# Editing an antibody Fv against a DUF2283 domain-containing protein

The target is a DUF2283 domain-containing protein from Planctomicrobium piriforme.

Target sequence: MNFDRASGQMVANDIDGNEYILDWVETIRQDDHPGKLLKASSIVIFRDSMGRVIGVELIEPDVFALCESGRTIYFTSGDNPSAWM

Starting Fv, numbered sequentially along each chain: VH: DVQLQESGPSLVKPSQTLSLTCSVTGDSVTRGFWSWIRKFPGNRLEYMGFVNPKGETGYNPSLKSRISITRDTSKNQYYLDLNSVTTEDTATYYCANTWLGYWGQGTLVTVSA VL: DIVLTQSPATLSVTPGNSVSLSCRASQSVLNSLHWYQQKSHESPRLLIKYASILESGIPSRFSGSGSGTDFTLSINSVETEDFGMYFCQQDYDSISTFGGGTKLEIK

Structure prediction before any mutation:
Amino acid sequence: MNFDRASGQMVANDIDGNEYILDWVETIRQDDHPGKLLKASSIVIFRDSMGRVIGVELIEPDVFALCESGRTIYFTSGDNPSAWM
Amino acid sequence: DVQLQESGPSLVKPSQTLSLTCSVTGDSVTRGFWSWIRKFPGNRLEYMGFVNPKGETGYNPSLKSRISITRDTSKNQYYLDLNSVTTEDTATYYCANTWLGYWGQGTLVTVSA
Amino acid sequence: DIVLTQSPATLSVTPGNSVSLSCRASQSVLNSLHWYQQKSHESPRLLIKYASILESGIPSRFSGSGSGTDFTLSINSVETEDFGMYFCQQDYDSISTFGGGTKLEIK
Repeated sequence: MNFDRASGQMVANDIDGNEYILDWVETIRQDDHPGKLLKASSIVIFRDSMGRVIGVELIEPDVFALCESGRTIYFTSGDNPSAWM
Repeated sequence: DVQLQESGPSLVKPSQTLSLTCSVTGDSVTRGFWSWIRKFPGNRLEYMGFVNPKGETGYNPSLKSRISITRDTSKNQYYLDLNSVTTEDTATYYCANTWLGYWGQGTLVTVSA
Repeated sequence: DIVLTQSPATLSVTPGNSVSLSCRASQSVLNSLHWYQQKSHESPRLLIKYASILESGIPSRFSGSGSGTDFTLSINSVETEDFGMYFCQQDYDSISTFGGGTKLEIK
């Protein structure tokens, strides 16, 4: 379904008030062959406004950690990807 | 189903501006990153640049002074302008959203006097 | 710029044999390395995404491995429809880059 494409833009802030605008896309492992039952899995890829890959770890539904810096960021608006993480 | 289709001239003269349109159906050009990629004779691929959801762009440094990528969200299209072309710009041009695996058919543009 | 170096430039193989294609990045791209097949007069076809994830509709004889700087595309039991060009692409950085390609041809 066209409206079920898992992608969006998340806005989050850290405790110092710095704002992070991250574009994200779910990519699904599609190893679904006829006659073979395979486990479906997905990952979410985050990127900054210039398209650079940003490592992001889910802590809680509204709380994430930036992998490189270790900073905790808090969802404030936009599209929350936690349901796919 | 997402489809991308390139359109524009197949022949451009040196020093002119190459202008191409990508028409997108099945998804919005305001979602994700939309790109132009070209393939030279000899099978070398070059990523040219993108437009992001906010309408901001990023360009390959080798093209930065000559390239412009724009979009028209009401038509669900995005565009390539490449200024001051030379015969070295002869290539097949693709519009693409490679994050989601979408590519157009490609359009051959020849730059010749 | 992140340079992707593919080797060999040309690989001749008899159908039924297996091959491996190499892509090396000039700096780490983590897992943001993708493999494409391109046949004459066609658009690139995504085979493997994020180093090792098989794209939907791609035969299971294709597989990918590696991370960081060294990546391998493997084709187990090459079939006649597999001949053509193969490219790696990184999209770890703002501006994506492609390898120079490997031509897979019949021996």

Every structure and outcome here is a computed view of the interface, not a laboratory measurement.

1. Heavy G26Y replaces a CDR-H1 glycine that has no stable contact with the target. Against the running best, here the starting design, the edit is predicted to win on binding. The tyrosine makes no stable contact either, so the contacts do not explain the gain. Heavy G26Y is carried forward.

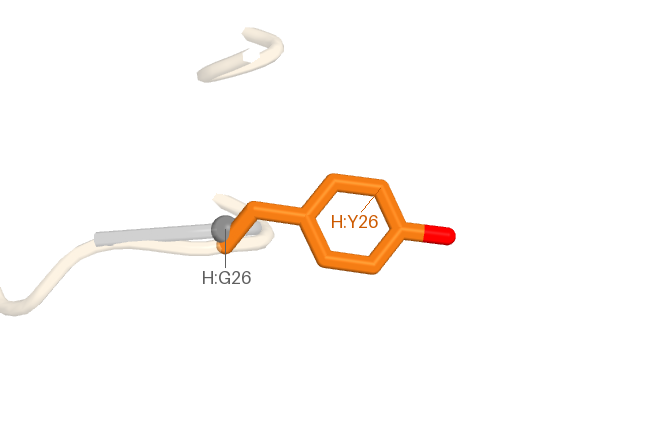
Heavy G26Y, with the old binder laid onto the new pose: old side chains are gray, new ones orange and target residues blue, though none is near enough to draw here. Here and below, any dashes link polar atoms that lie close in one sampled model; the text goes by what most predictions agree on, which may be fewer bonds.

2. Heavy N52L/light Y50R changes an asparagine that hydrogen-bonds to the backbone of target S49 and a tyrosine that rests against target T27 and I45. Predicted affinity falls sharply relative to the running best. The variant cannot be placed reliably on the target. Leucine cannot form the side-chain hydrogen bond, and arginine brings charge to a partly nonpolar patch, so either edit could be responsible.

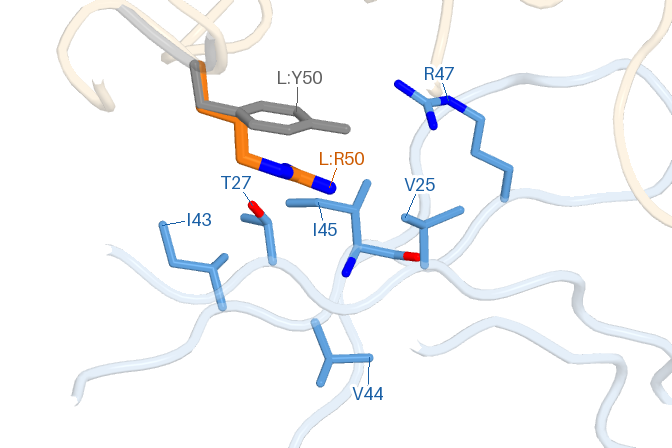
Light Y50R laid onto the earlier design's pose, near target V25, T27, I45 and R47.

3. Heavy L100A shortens a CDR-H3 leucine that lies against target R5 and hydrogen-bonds to it through the backbone. The binder is expected to grip about as tightly as the running best does. Alanine has no lasting contact, and the pose shifts. Light K49 loses its hydrogen bond to target T27, light I53 trades target R29 and I43 for T27 and I28, and light Y50 gains target V25. The new packing may offset the losses. The edit is not kept.

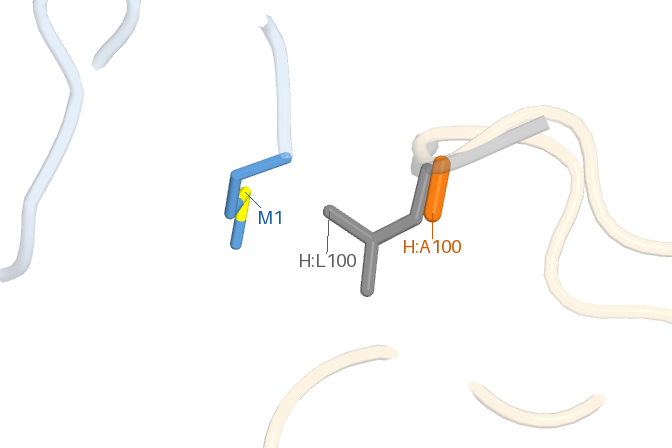
Heavy L100A with target M1, the old binder laid onto the new pose.

4. Heavy K54L/E56L replaces two charged CDR-H2 residues that only graze target I21 and S49, respectively. The computed verdict is essentially unchanged binding. Heavy L54 now packs against target I21, while heavy L56 stays marginal. Heavy D27 and R31 reach target F3, and target R5 gains a salt bridge with heavy D27 and is no longer close to the like charge of light K49. These changes apparently add little, and neither edit is kept.

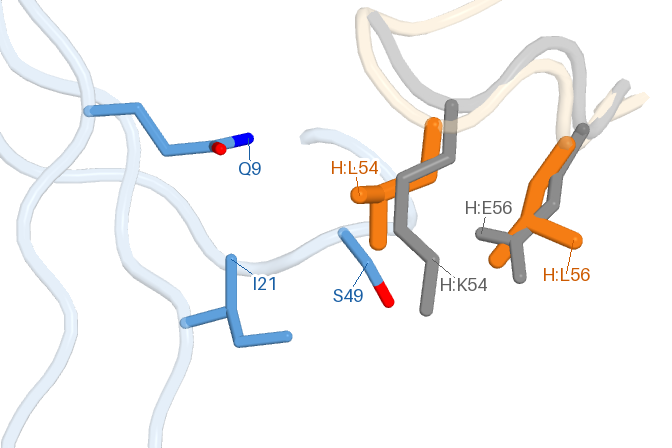
Heavy K54L/E56L with target Q9, I21 and S49.

5. Light Y92E changes a CDR-L3 tyrosine that packs against target V53 and shares a backbone-to-backbone hydrogen bond with it. Against the running best, the edit is predicted to lose heavily. No dependable bound arrangement emerges. A likely reason is the cost of stripping water from a carboxylate beside a nonpolar valine.

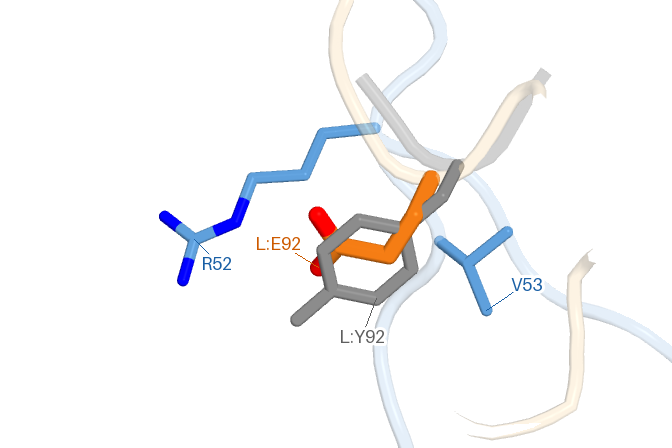
Light Y92E with target R52 and V53.

6. Light S94N enlarges a CDR-L3 serine that sits against target M50 and hydrogen-bonds to its backbone. Modelled affinity falls far below that of the running best. The binder's position becomes uncertain. Asparagine can also donate a hydrogen bond, but its longer reach probably does not suit the spacing that serine's hydroxyl fits.

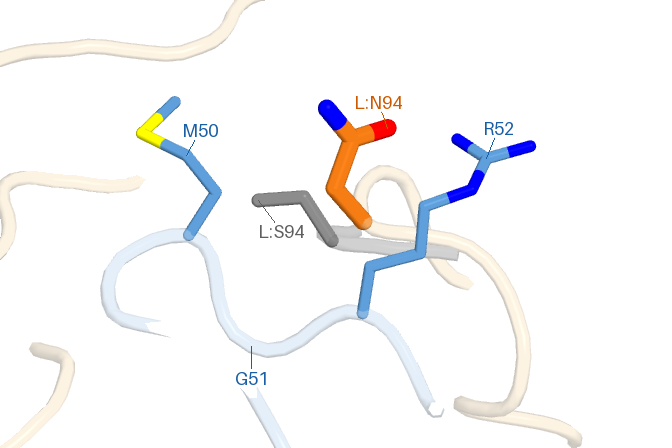
Light S94N with target M50, G51 and R52.

7. Light Y92V puts a small, branched side chain in place of the tyrosine that meets target V53. The binder is predicted to hold the target about as tightly as the running best does. Valine retains both the packing and the backbone hydrogen bond. This suggests that the ring is dispensable if the position still offers a nonpolar surface, as glutamate does poorly. The running best keeps tyrosine.

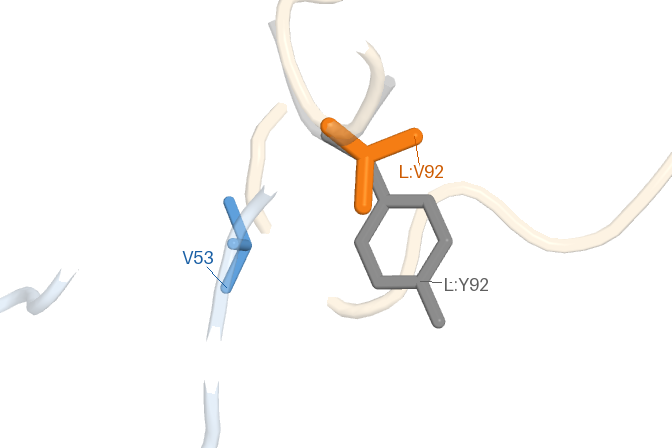
Light Y92V with target V53.

8. Heavy E56N exchanges the glutamate that brushes target S49 for a shorter, neutral amide. The predicted verdict is greatly reduced binding. The complex has no well-defined pose, and so slight an original contact does not explain the loss. Charge removal alone is a doubtful cause, since leucine is tolerated here alongside heavy K54L.

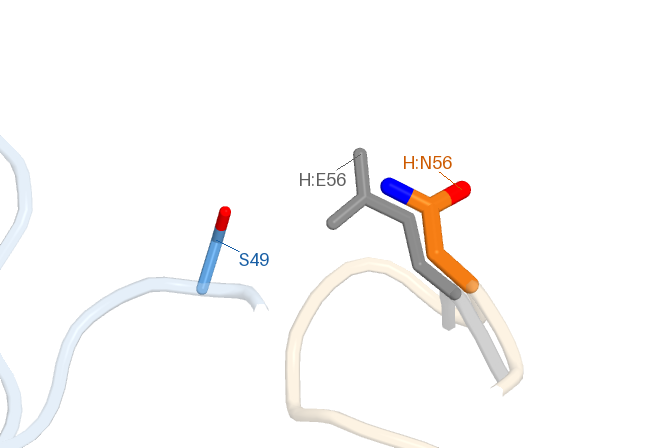
Heavy E56N with target S49.

9. Heavy F33Y adds a hydroxyl to the CDR-H1 ring that nestles against target D23, S49, M50 and G51. Against the running best, the edit is expected to lose by a wide margin. The new contacts cannot be assigned with confidence. The ring probably fits too closely to leave room for an extra polar atom that needs a hydrogen-bond partner.

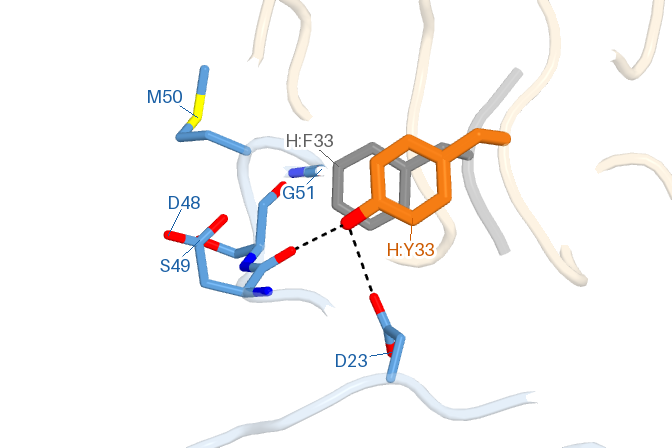
Heavy F33Y with target D23, D48, S49, M50 and G51.

10. Heavy G58H adds a side chain to a CDR-H2 glycine at the fringe of target M50. Predicted affinity falls relative to the running best. No reliable pose is found. Histidine may crowd the methionine, or the binder's backbone may need the conformational freedom of glycine.

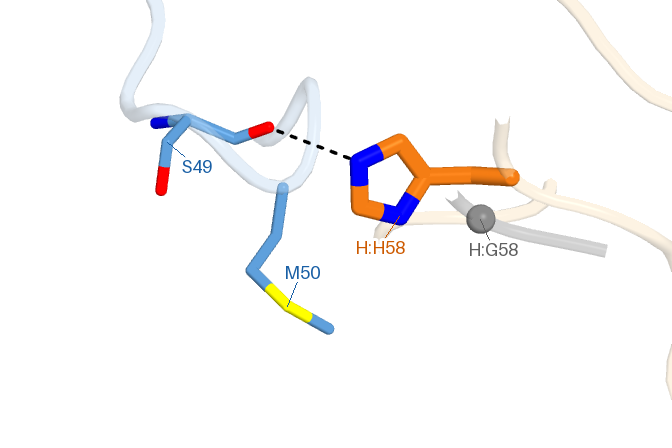
Heavy G58H with target S49 and M50.

11. Heavy W99P/L100Y alters neighbouring CDR-H3 residues: the tryptophan lies against target D23 and R47, and the leucine contacts target R5. The binder is expected to grip more loosely than the running best does. Proline has no persistent contact, and tyrosine meets target N2 and V25 instead of R5. Lost contacts or proline's constraint on the loop could contribute, but the two edits cannot be separated.

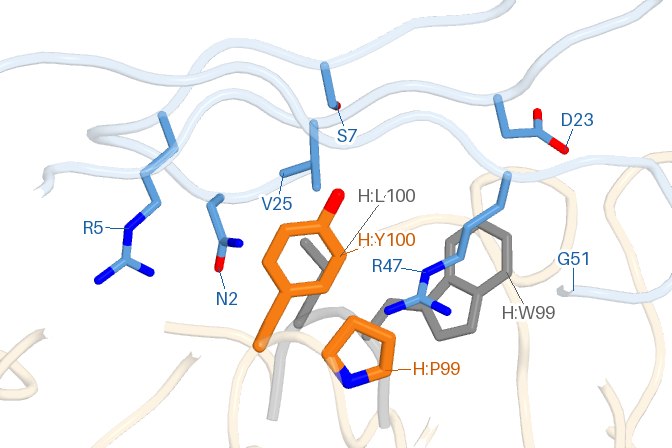
Heavy W99P/L100Y with target N2, R5, D23, V25 and R47.

12. Heavy W99A removes the indole ring that contacts target D23 and R47, this time with its neighbour untouched. The modelled verdict is roughly unchanged binding. Alanine makes no stable contact, so the tryptophan seems to bring little net benefit despite its size. Its removal alone is therefore unlikely to explain trial 11. The edit is not kept.

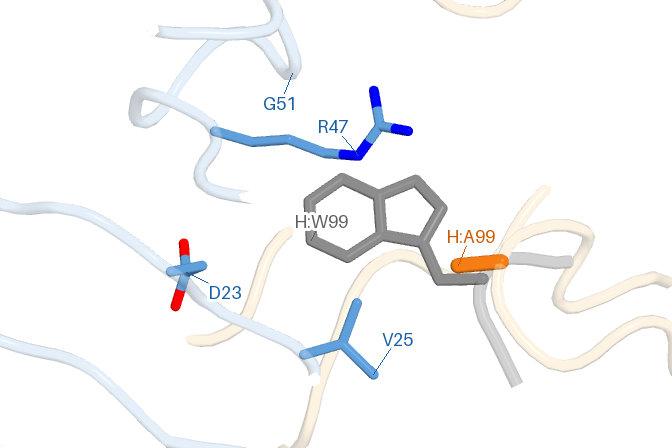
Heavy W99A with target D23, V25, R47 and G51.

13. Heavy R31L replaces a CDR-H1 arginine that, in the running best, only skims target S7. The edit is predicted to lose heavily on binding. The variant has no trustworthy placement on the target, and the arginine's faint contact does not account for so large an effect.

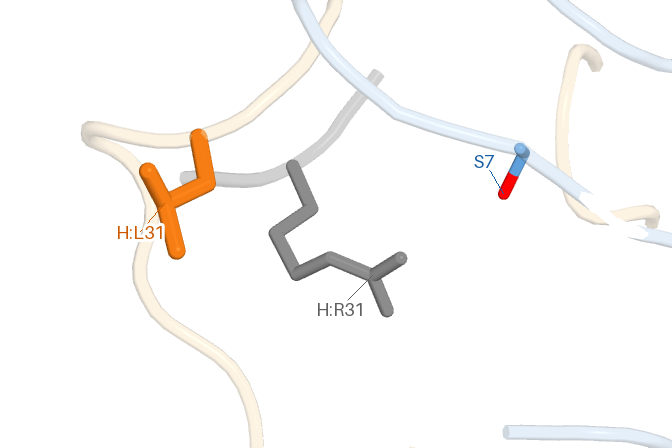
Heavy R31L with target S7.

14. Light S94W puts a bulky aromatic group where serine hydrogen-bonds to the backbone of target M50. Computed affinity drops steeply relative to the running best. The bound arrangement is again unresolved. Together with light S94N, this suggests a tight site that suits a small hydroxyl and rejects larger groups, whether polar or aromatic.

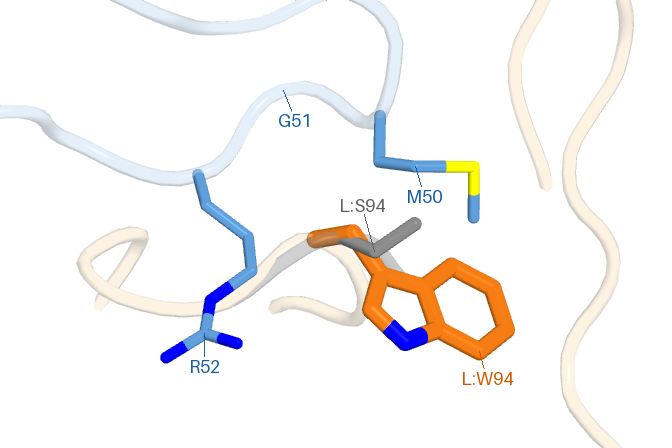
Light S94W with target M50, G51 and R52.

15. Light Y50F/Y92R removes the hydroxyl from the tyrosine beside target T27 and I45 and replaces the tyrosine on target V53 with arginine. The binder is predicted to grip far more loosely than the running best does. No clear pose emerges. Charge beside target V53 is a plausible cause, as with light Y92E, but the missing hydroxyl at light position 50 may also matter.

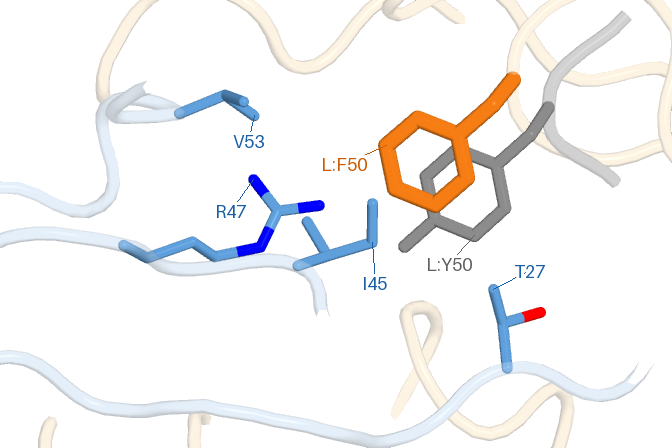
Light Y50F with target T27, I45, R47 and V53.

16. Heavy W99R substitutes a long, flexible, positive side chain for the tryptophan against target D23 and R47. The predicted verdict is greatly improved binding. Arginine packs against target R47 despite their like charges, and the pose shifts. Light N31 gains a hydrogen bond to the backbone of target I28, while light Y50 and I53 gain packing with target V25 and T27, respectively. Heavy F33 leaves target S49, and light K49 loses both its bond to target T27 and its proximity to the positive target R5. Guanidinium groups can stack, and nearby target D23 may temper the repulsion. Since alanine only ties, the gain probably comes from arginine itself rather than from removing the ring. Heavy W99R is carried forward.

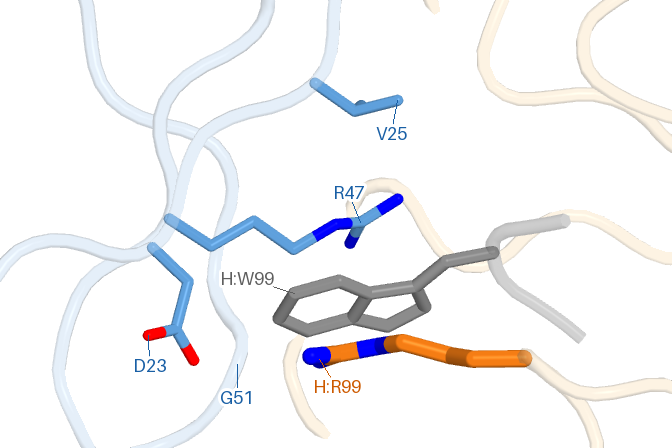
Heavy W99R with target D23, V25, R47 and G51.

17. Light S32V/L54R changes a CDR-L1 serine that lightly touches target I45, R47 and V53, and a CDR-L2 leucine that grazes target N2. Against the running best, the pair is predicted to win on binding. Valine packs against target I45 and V53, while the arginine has no lasting contact. Light Y50 gains packing with target I45, and light N31 loses its bond to target I28. Better filling of a nonpolar patch is a plausible reason, although neither edit is tested alone. Both are carried forward.

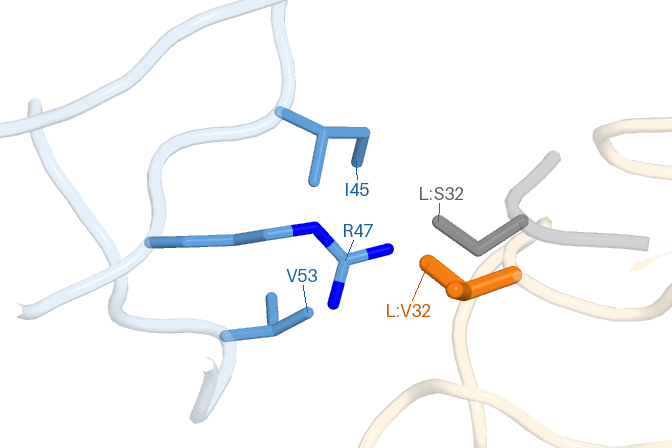
Light S32V with target I45, R47 and V53.

18. Heavy N52L/light S94T changes the side chains that hydrogen-bond to the backbones of target S49 and M50, respectively. Predicted affinity falls far below that of the running best. Leucine rests against target M50, threonine only brushes target M50 and R52, and both hydrogen bonds disappear. Nonpolar contact seems a poor substitute for these bonds, though each edit's share of the loss is unknown.

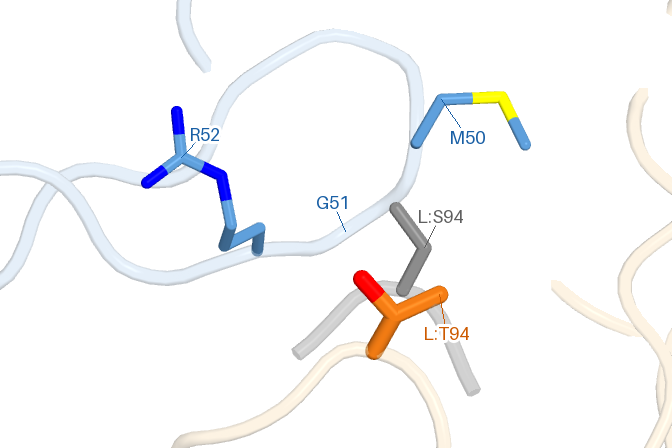
Light S94T with target M50, G51 and R52.

The best design overall carries heavy G26Y/W99R and light S32V/L54R. Its interface is modelled with confidence, and it is predicted to bind far better than the starting design.

Final sequence: VH: DVQLQESGPSLVKPSQTLSLTCSVTYDSVTRGFWSWIRKFPGNRLEYMGFVNPKGETGYNPSLKSRISITRDTSKNQYYLDLNSVTTEDTATYYCANTRLGYWGQGTLVTVSA VL: DIVLTQSPATLSVTPGNSVSLSCRASQSVLNVLHWYQQKSHESPRLLIKYASIRESGIPSRFSGSGSGTDFTLSINSVETEDFGMYFCQQDYDSISTFGGGTKLEIK

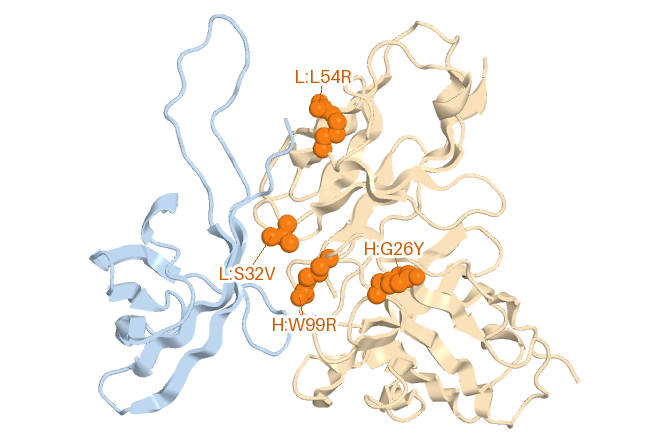
The whole final complex, with the target pale blue, the binder pale orange and the side chains that differ from the start as orange spheres.

The predictions favor a close fit around the target loop from S49 to G51. Heavy F33 and F50 supply aromatic packing against target M50, while heavy N52 and light S94 supply short polar side chains that bond to the loop's backbone. At target R47, they favor arginine at heavy position 99 over tryptophan or alanine, alongside a salt bridge from light D91 and a hydrogen bond from light Y50.

On the nonpolar surface of target V25, I45 and V53, the favored design uses uncharged packing residues: light Y50, V32 and Y92, the last of which also pairs with the target backbone and tolerates valine. Light N31 and I53 hold the adjacent target T27.

The predictions argue against charge at light position 92, larger side chains at light 94 or heavy 33 and 58, and giving up the hydrogen bonds to the target loop. They also favor keeping heavy Y26 and R31 and avoiding asparagine at heavy 56, even though these positions have little or no contact with the target.